The target is a DinB family protein from Streptosporangiaceae.

Target sequence: MTSPRELPADVAHVQDMRDFAAYLEIMADDFDADRADWERQRREGKQFVDGRWSSMYVGDFLRTWAAWLADGCLREGAPVKDDVDPLTWQSLALQIHVAHLYE

Starting design, a 77-residue minibinder: MSEDLYYKIKRSILRFYMRNDSDPDSLLKLIEDYFKKNGIKASKEDIKSFQRIIIRKARRIKKLKKKKKKKKKKKKQ

All structures and effects on binding described here are computed, not measured.

## Step 1: Three positions on helix 1

With Y6V, R11A and L14F, predicted affinity is far lower than for the starting design, which remains the running best. In that design, Tyr6 lies against target Phe48 and hydrogen-bonds to the backbone of target Val49. Binder Arg11 hydrogen-bonds to the target's Ser55 and Ser54 backbone and forms a salt bridge with its Glu103, which binder Leu14 also touches. The variant cannot be placed reliably on the target. Losing the polar groups is a plausible cause, but the mutations cannot be judged separately.

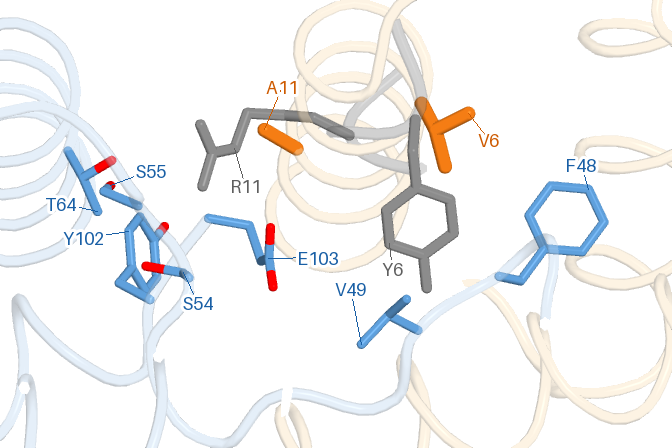
R11A and Y6V near target Phe48, Val49, Ser54, Ser55 and Glu103, with old side chains gray, new ones orange and target residues blue. Throughout, dashed lines are the polar contacts of just the one model drawn; some don't hold up in repeat predictions, and the text doesn't count them.

## Step 2: Two arginines and a phenylalanine

R15M, F50M and R60S give a far poorer predicted binder and are dropped. They replace the binder's Arg15, which hydrogen-bonds to the backbone of target Glu103, and its Phe50 and Arg60, which rest on target Phe48 and Leu101 respectively. No dependable model of the complex emerges. Removing positive charge beside an acidic target, along with an aromatic ring, may be too much at once.

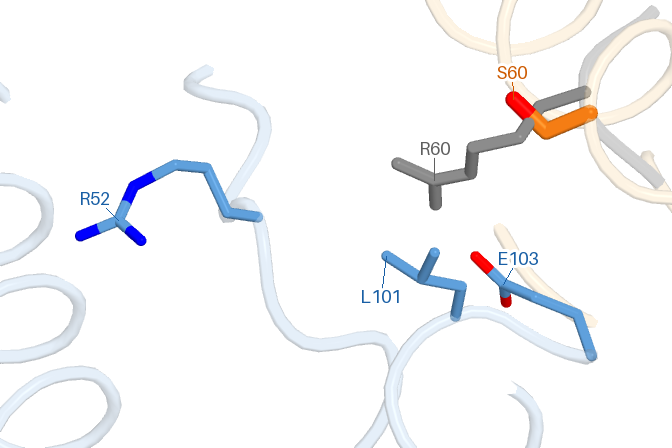
R60S, with the variant laid onto the earlier design's pose, near target Arg52, Leu101 and Glu103.

## Step 3: Positions 4, 50 and 60

The combination of D4W, F50K and R60Q comes out far behind in the prediction. In the running best, these binder positions touch the target's Tyr57, Phe48 and Leu101 respectively; where the variant would sit is uncertain. Lysine puts a charge where aromatic rings met, which is probably costly, although the other mutations may contribute.

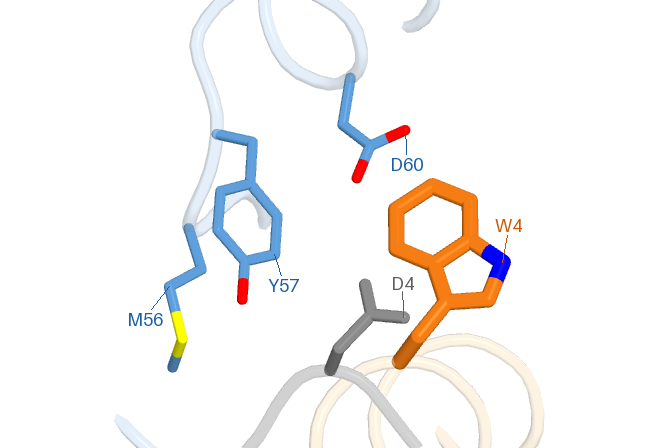
D4W beside target Met56, Tyr57 and Asp60.

## Step 4: The charge at position 11

R11E alone makes predicted affinity far lower. Glutamate cannot donate the hydrogen bonds that binder Arg11 offers target Ser54 and Ser55, and it would repel target Glu103. The variant has no trustworthy binding geometry, so this explanation is an inference, but the loss belongs to this one mutation.

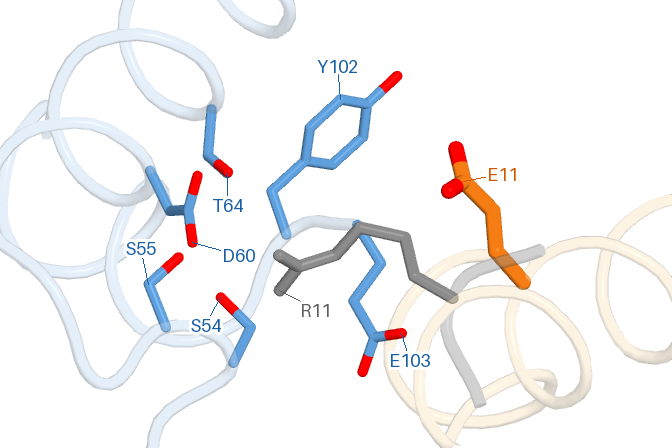
R11E among target Ser54, Ser55, Asp60 and Glu103.

## Step 5: Three smaller side chains

Together, Y7F, F50L and I53V make a poorer predicted binder. Without the hydroxyl, binder Phe7 loses the hydrogen bond to target Arg35, though its ring contacts target Trp38, Ser54 and Met56. On binder helix 3, Leu50 still reaches target Phe48, the shorter Val53 does not, and Asp46 loses its hydrogen bond to target Gln47. Several modest losses may add up.

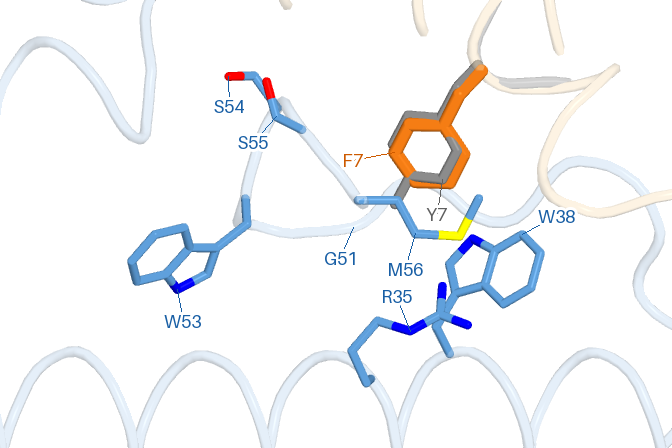
Y7F with target Arg35, Trp38, Ser54 and Met56.

## Step 6: The start of helix 1

Predicted affinity is lower with E3R, Y6N and Y7A. Binder Glu3 forms a salt bridge with target Arg35, whereas arginine brings like charges together. Binder Asn6 only grazes target Gln47 and Phe48, and binder Ala7 makes no lasting contact. Hydrogen bonds from the binder's Met1 backbone to target Arg42 and from its Asp46 to target Gln47 also disappear. Both repulsion and lost aromatic surface are likely contributors.

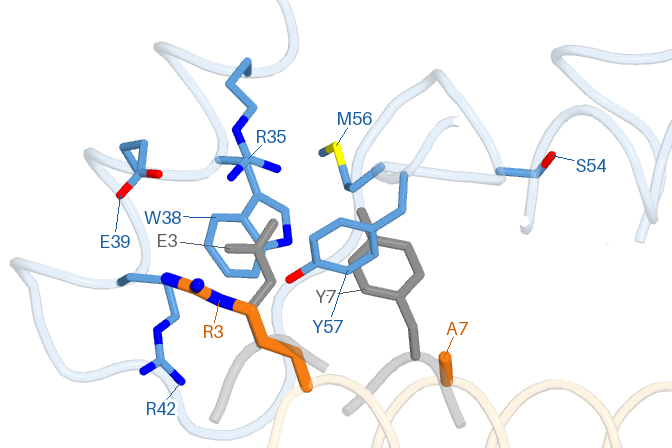
E3R and Y7A near target Arg35, Trp38, Ser54 and Met56.

## Step 7: Positions 3, 61 and 69

A variant carrying E3D, I61Y and K69S comes out behind in the prediction. Binder Asp3 keeps the salt bridge to target Arg35 and gains polar contacts with target Arg42 and Trp38. On helix 3, Tyr61 touches target Tyr102 but gives up isoleucine's contact with target Glu103, and binder Lys57 loses its salt bridge to that glutamate. Binder position 69 has no stable partner before or after.

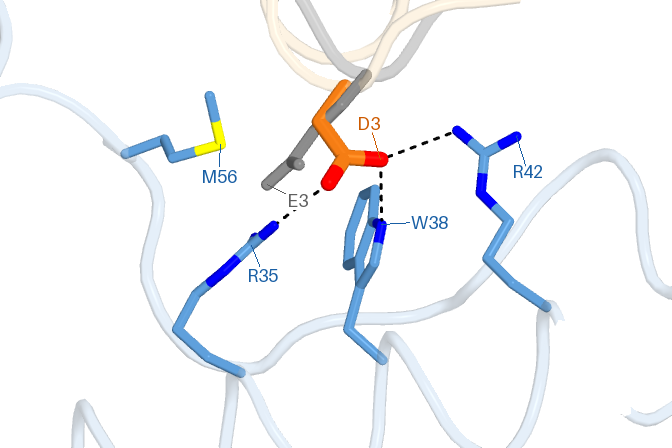
E3D beside target Arg35, Trp38, Arg42 and Met56.

## Step 8: Position 3 alone

By itself, E3D gives a better predicted binder, which becomes the running best. The shorter side chain appears to position its carboxylate well: it pairs with both Arg35 and Arg42 of the target and hydrogen-bonds to its Trp38, while staying packed against that tryptophan and target Met56. The loss in step 7 therefore points to I61Y, K69S or both, with the contacts making I61Y the likelier cause.

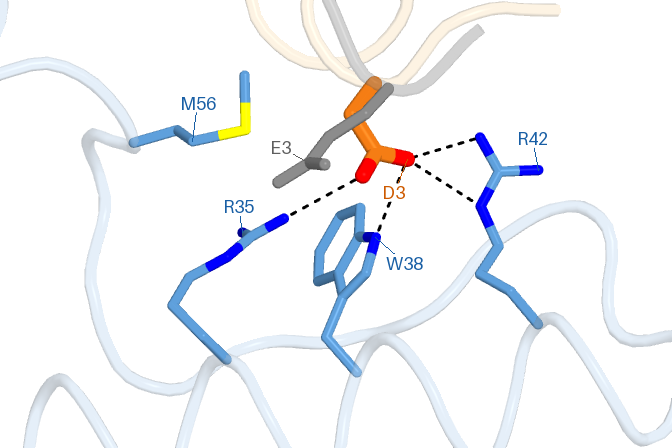
E3D as a single mutation, with target Arg35, Trp38, Arg42 and Met56.

## Step 9: Along helix 3

Adding D46E, R60I and K66R makes predicted affinity higher, and all three are carried forward. Binder Glu46 keeps the hydrogen bond to target Gln47 and the contact with target Phe48. Binder Ile60 meets target Leu101 as arginine did, and position 66 remains without a steady partner. Meanwhile, hydrogen bonds are lost between binder Met1 and target Arg42 and between binder Lys10 and target Ser54. Isoleucine may suit a leucine neighbor better, but the contacts do not clearly explain the gain.

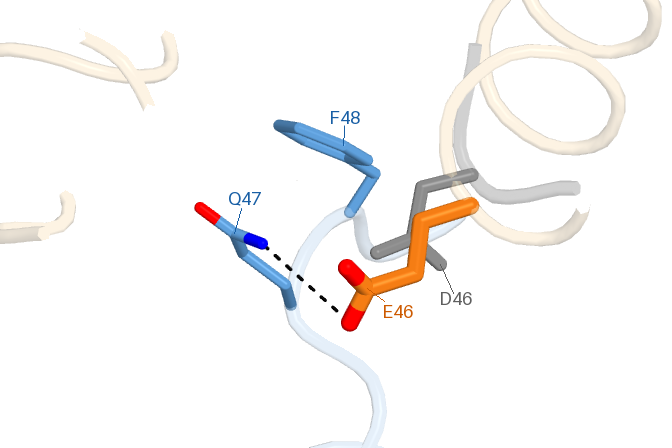
D46E next to target Gln47 and Phe48.

## Step 10: Lysine to arginine at position 10

K10R leaves predicted affinity essentially unchanged and is not retained. Either side chain on binder helix 1 forms a salt bridge with target Glu103, so the two cations seem interchangeable here.

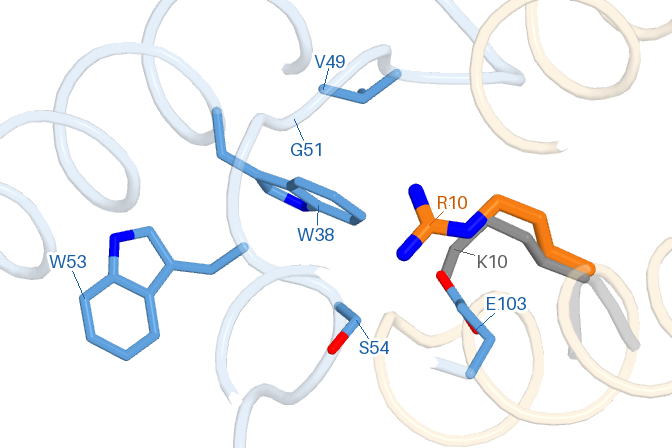
K10R near target Trp38, Trp53, Ser54 and Glu103.

## Step 11: Positions 1, 10 and 35

With M1V, K10R and F35L, the design comes out ahead in the prediction and becomes the running best. Where binder Met1 only brushes the target, Val1 makes backbone hydrogen bonds to the target's Arg42 and Gln47 and nestles against its Gln47 and Phe48. Leu35 on binder helix 2 preserves the contact with Phe48, while binder Arg10 now has only glancing contacts. Since K10R alone was neutral, the better-seated N-terminus is a likely explanation, although F35L may share the credit.

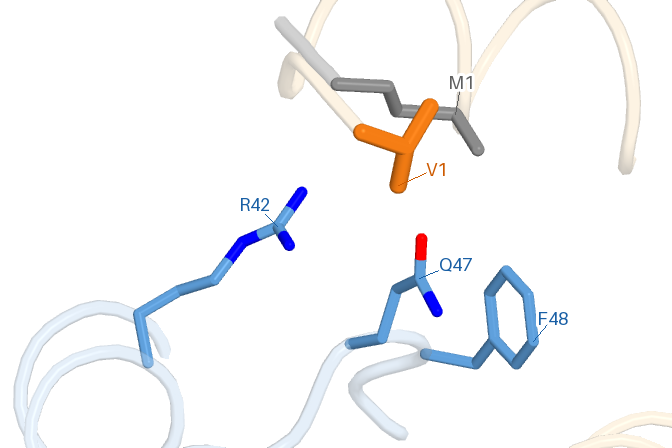
M1V with target Arg42, Gln47 and Phe48.

## Step 12: Positions 50, 57 and 71

F50L, K57R and K71E come out about level with the running best in the prediction and are set aside. Binder Leu50 still touches target Phe48. Binder Arg57 keeps lysine's hydrogen bond to the target's Gly51 backbone, adding another to its Leu101 backbone and a salt bridge with its Glu103. However, binder position 71 leaves target Asp83, and binder Leu64 leaves target Leu101. Gains and losses may cancel.

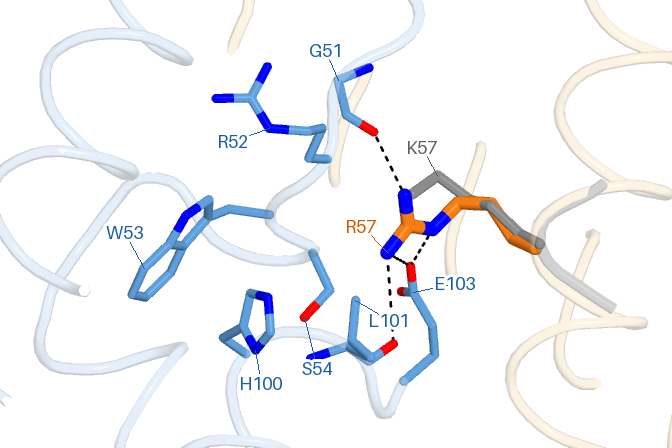
K57R among target Gly51, Ser54, Leu101 and Glu103.

## Step 13: Three charged side chains

D4I, K41Y and E46T produce a far poorer predicted binder. Binder Ile4 still touches target Tyr57 but cannot hydrogen-bond to it as aspartate does. Binder loop position 41 bonds to target Gln47 through its backbone, and tyrosine preserves this. The shorter Thr46 loses glutamate's hydrogen bond to Gln47, and binder Val1 stops packing against target Gln47 and Phe48. Loosening around this target loop may explain the loss, despite a new hydrogen bond from binder Arg10 to the target's Ser54 backbone.

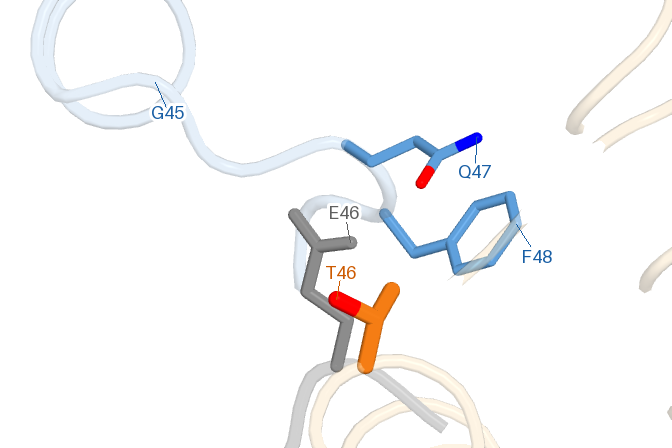
E46T beside target Gly45, Gln47 and Phe48.

## Step 14: Positions 15, 42 and 74

Predicted affinity stays about the same with R15K, A42F and K74W, so the running best stands. Phe42 in the binder loop contacts target Phe48 as alanine does, and binder Ile40 joins in. Binder Lys15 loses arginine's hydrogen bond to the target's Glu103 backbone, binder Tyr7 slips off target Ser54, and binder Trp74 finds no lasting partner. The added aromatic bulk brings no evident net benefit.

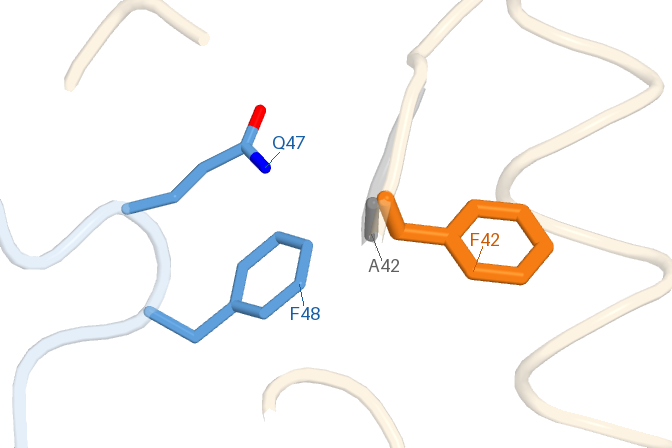
A42F next to target Gln47 and Phe48.

## Step 15: Three basic positions

The mutations R10A, R56M and K65R put the design behind in the prediction. Binder Arg65 adds a salt bridge to target Asp71 and a hydrogen bond to target Tyr102. Binder Met56, however, forfeits arginine's salt bridge with target Asp50 and hydrogen bond to the target's Gly51 backbone. Binder Ala10 loses only faint contacts, and binder Leu64 parts from target Leu101. Removing Arg56 looks the most costly, though it is not tested alone.

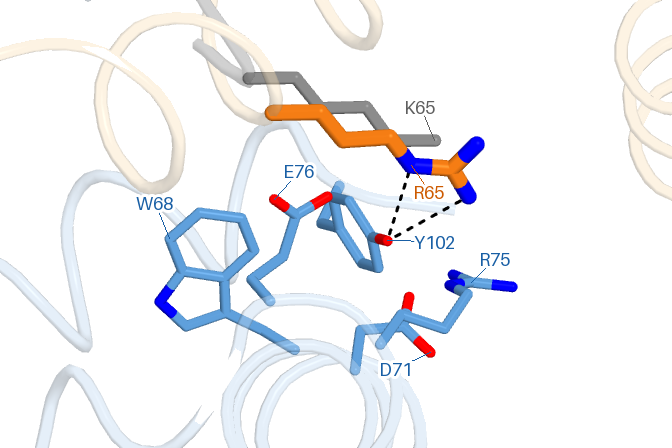
K65R near target Trp68, Asp71 and Tyr102.

## Step 16: Positions 35, 46 and 71

Predicted affinity is far lower after L35F, E46M and K71I. The restored binder Phe35 still touches target Phe48, while binder Ile71 loses lysine's contact with target Asp83. Binder Met46 lies against target Gln47 and Phe48 without glutamate's hydrogen bond, and binder Val1 loses its packing on both. The parallel with step 13 suggests that packing cannot replace the carboxylate at position 46, although neither step isolates it.

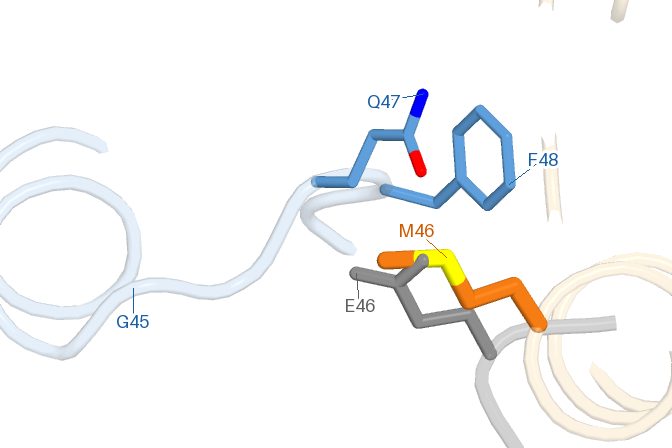
E46M beside target Gly45, Gln47 and Phe48.

## Step 17: A lysine at position 61

I61K is neither a better nor a poorer predicted binder to any clear degree, and it is not kept. Binder Lys61 preserves the packing on target Tyr102 and Glu103 and adds a hydrogen bond to the latter's backbone. Binder Arg11 switches its salt bridge from target Glu103 to target Asp60, while binder Ile60 loses target Leu101. The contacts seem to rearrange without net gain.

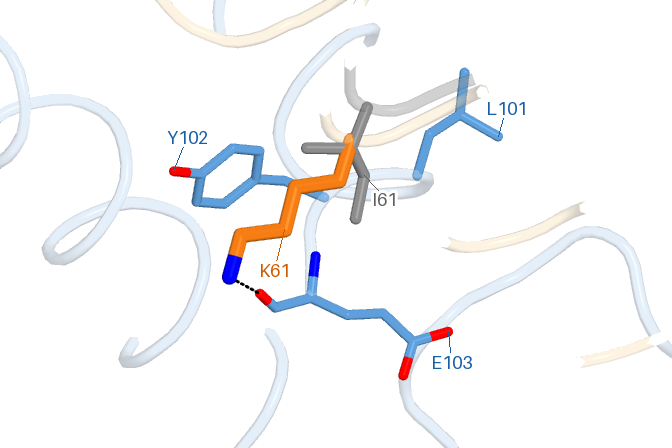
I61K with target Leu101, Tyr102 and Glu103.

## The resulting design

The overall best is the design from step 11, carrying M1V, E3D, K10R, F35L, D46E, R60I and K66R. It is a far better predicted binder than the start, and its interface is modelled with confidence.

Final sequence: VSDDLYYKIRRSILRFYMRNDSDPDSLLKLIEDYLKKNGIKASKEEIKSFQRIIIRKARIIKKLKRKKKKKKKKKKQ

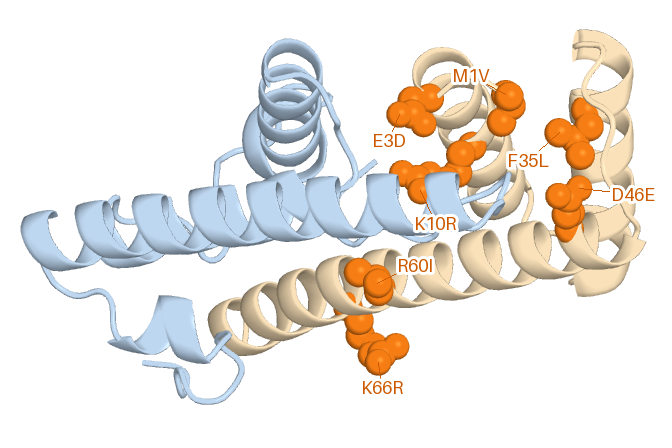
The whole final complex, with the target pale blue, the binder pale orange and side chains that differ from the start as orange spheres.

## What the target wants

The predictions favor a binder that surrounds target Phe48 with aromatic and aliphatic side chains, here Val1, Tyr6, Leu35, Ala42, Phe50 and Ile53. Beside this cluster they favor an acid at binder position 46 that hydrogen-bonds to target Gln47. Every variant seen to lose that bond falls behind, though always with several mutations present.

On helix 1, the clearest predicted preferences are aspartate over glutamate at position 3, facing target Arg35, Trp38 and Arg42, and arginine over glutamate at position 11, facing target Ser55 and Glu103. Tyrosines at positions 6 and 7 supply both packing and hydrogen bonds. On helix 3, the favored design offers Arg56 to target Asp50, and aliphatic side chains at positions 60, 61 and 64 to the target's C-terminal stretch, although lysine is tolerated at 61.

The predictions argue against reversing the charge at binder position 3 or 11, shrinking the tyrosines, or placing a charge at position 50; of these, only R11E is tested alone. They favor preserving the established polar contacts, since new ones at binder positions 57, 61 and 65 come with losses elsewhere and no higher predicted affinity.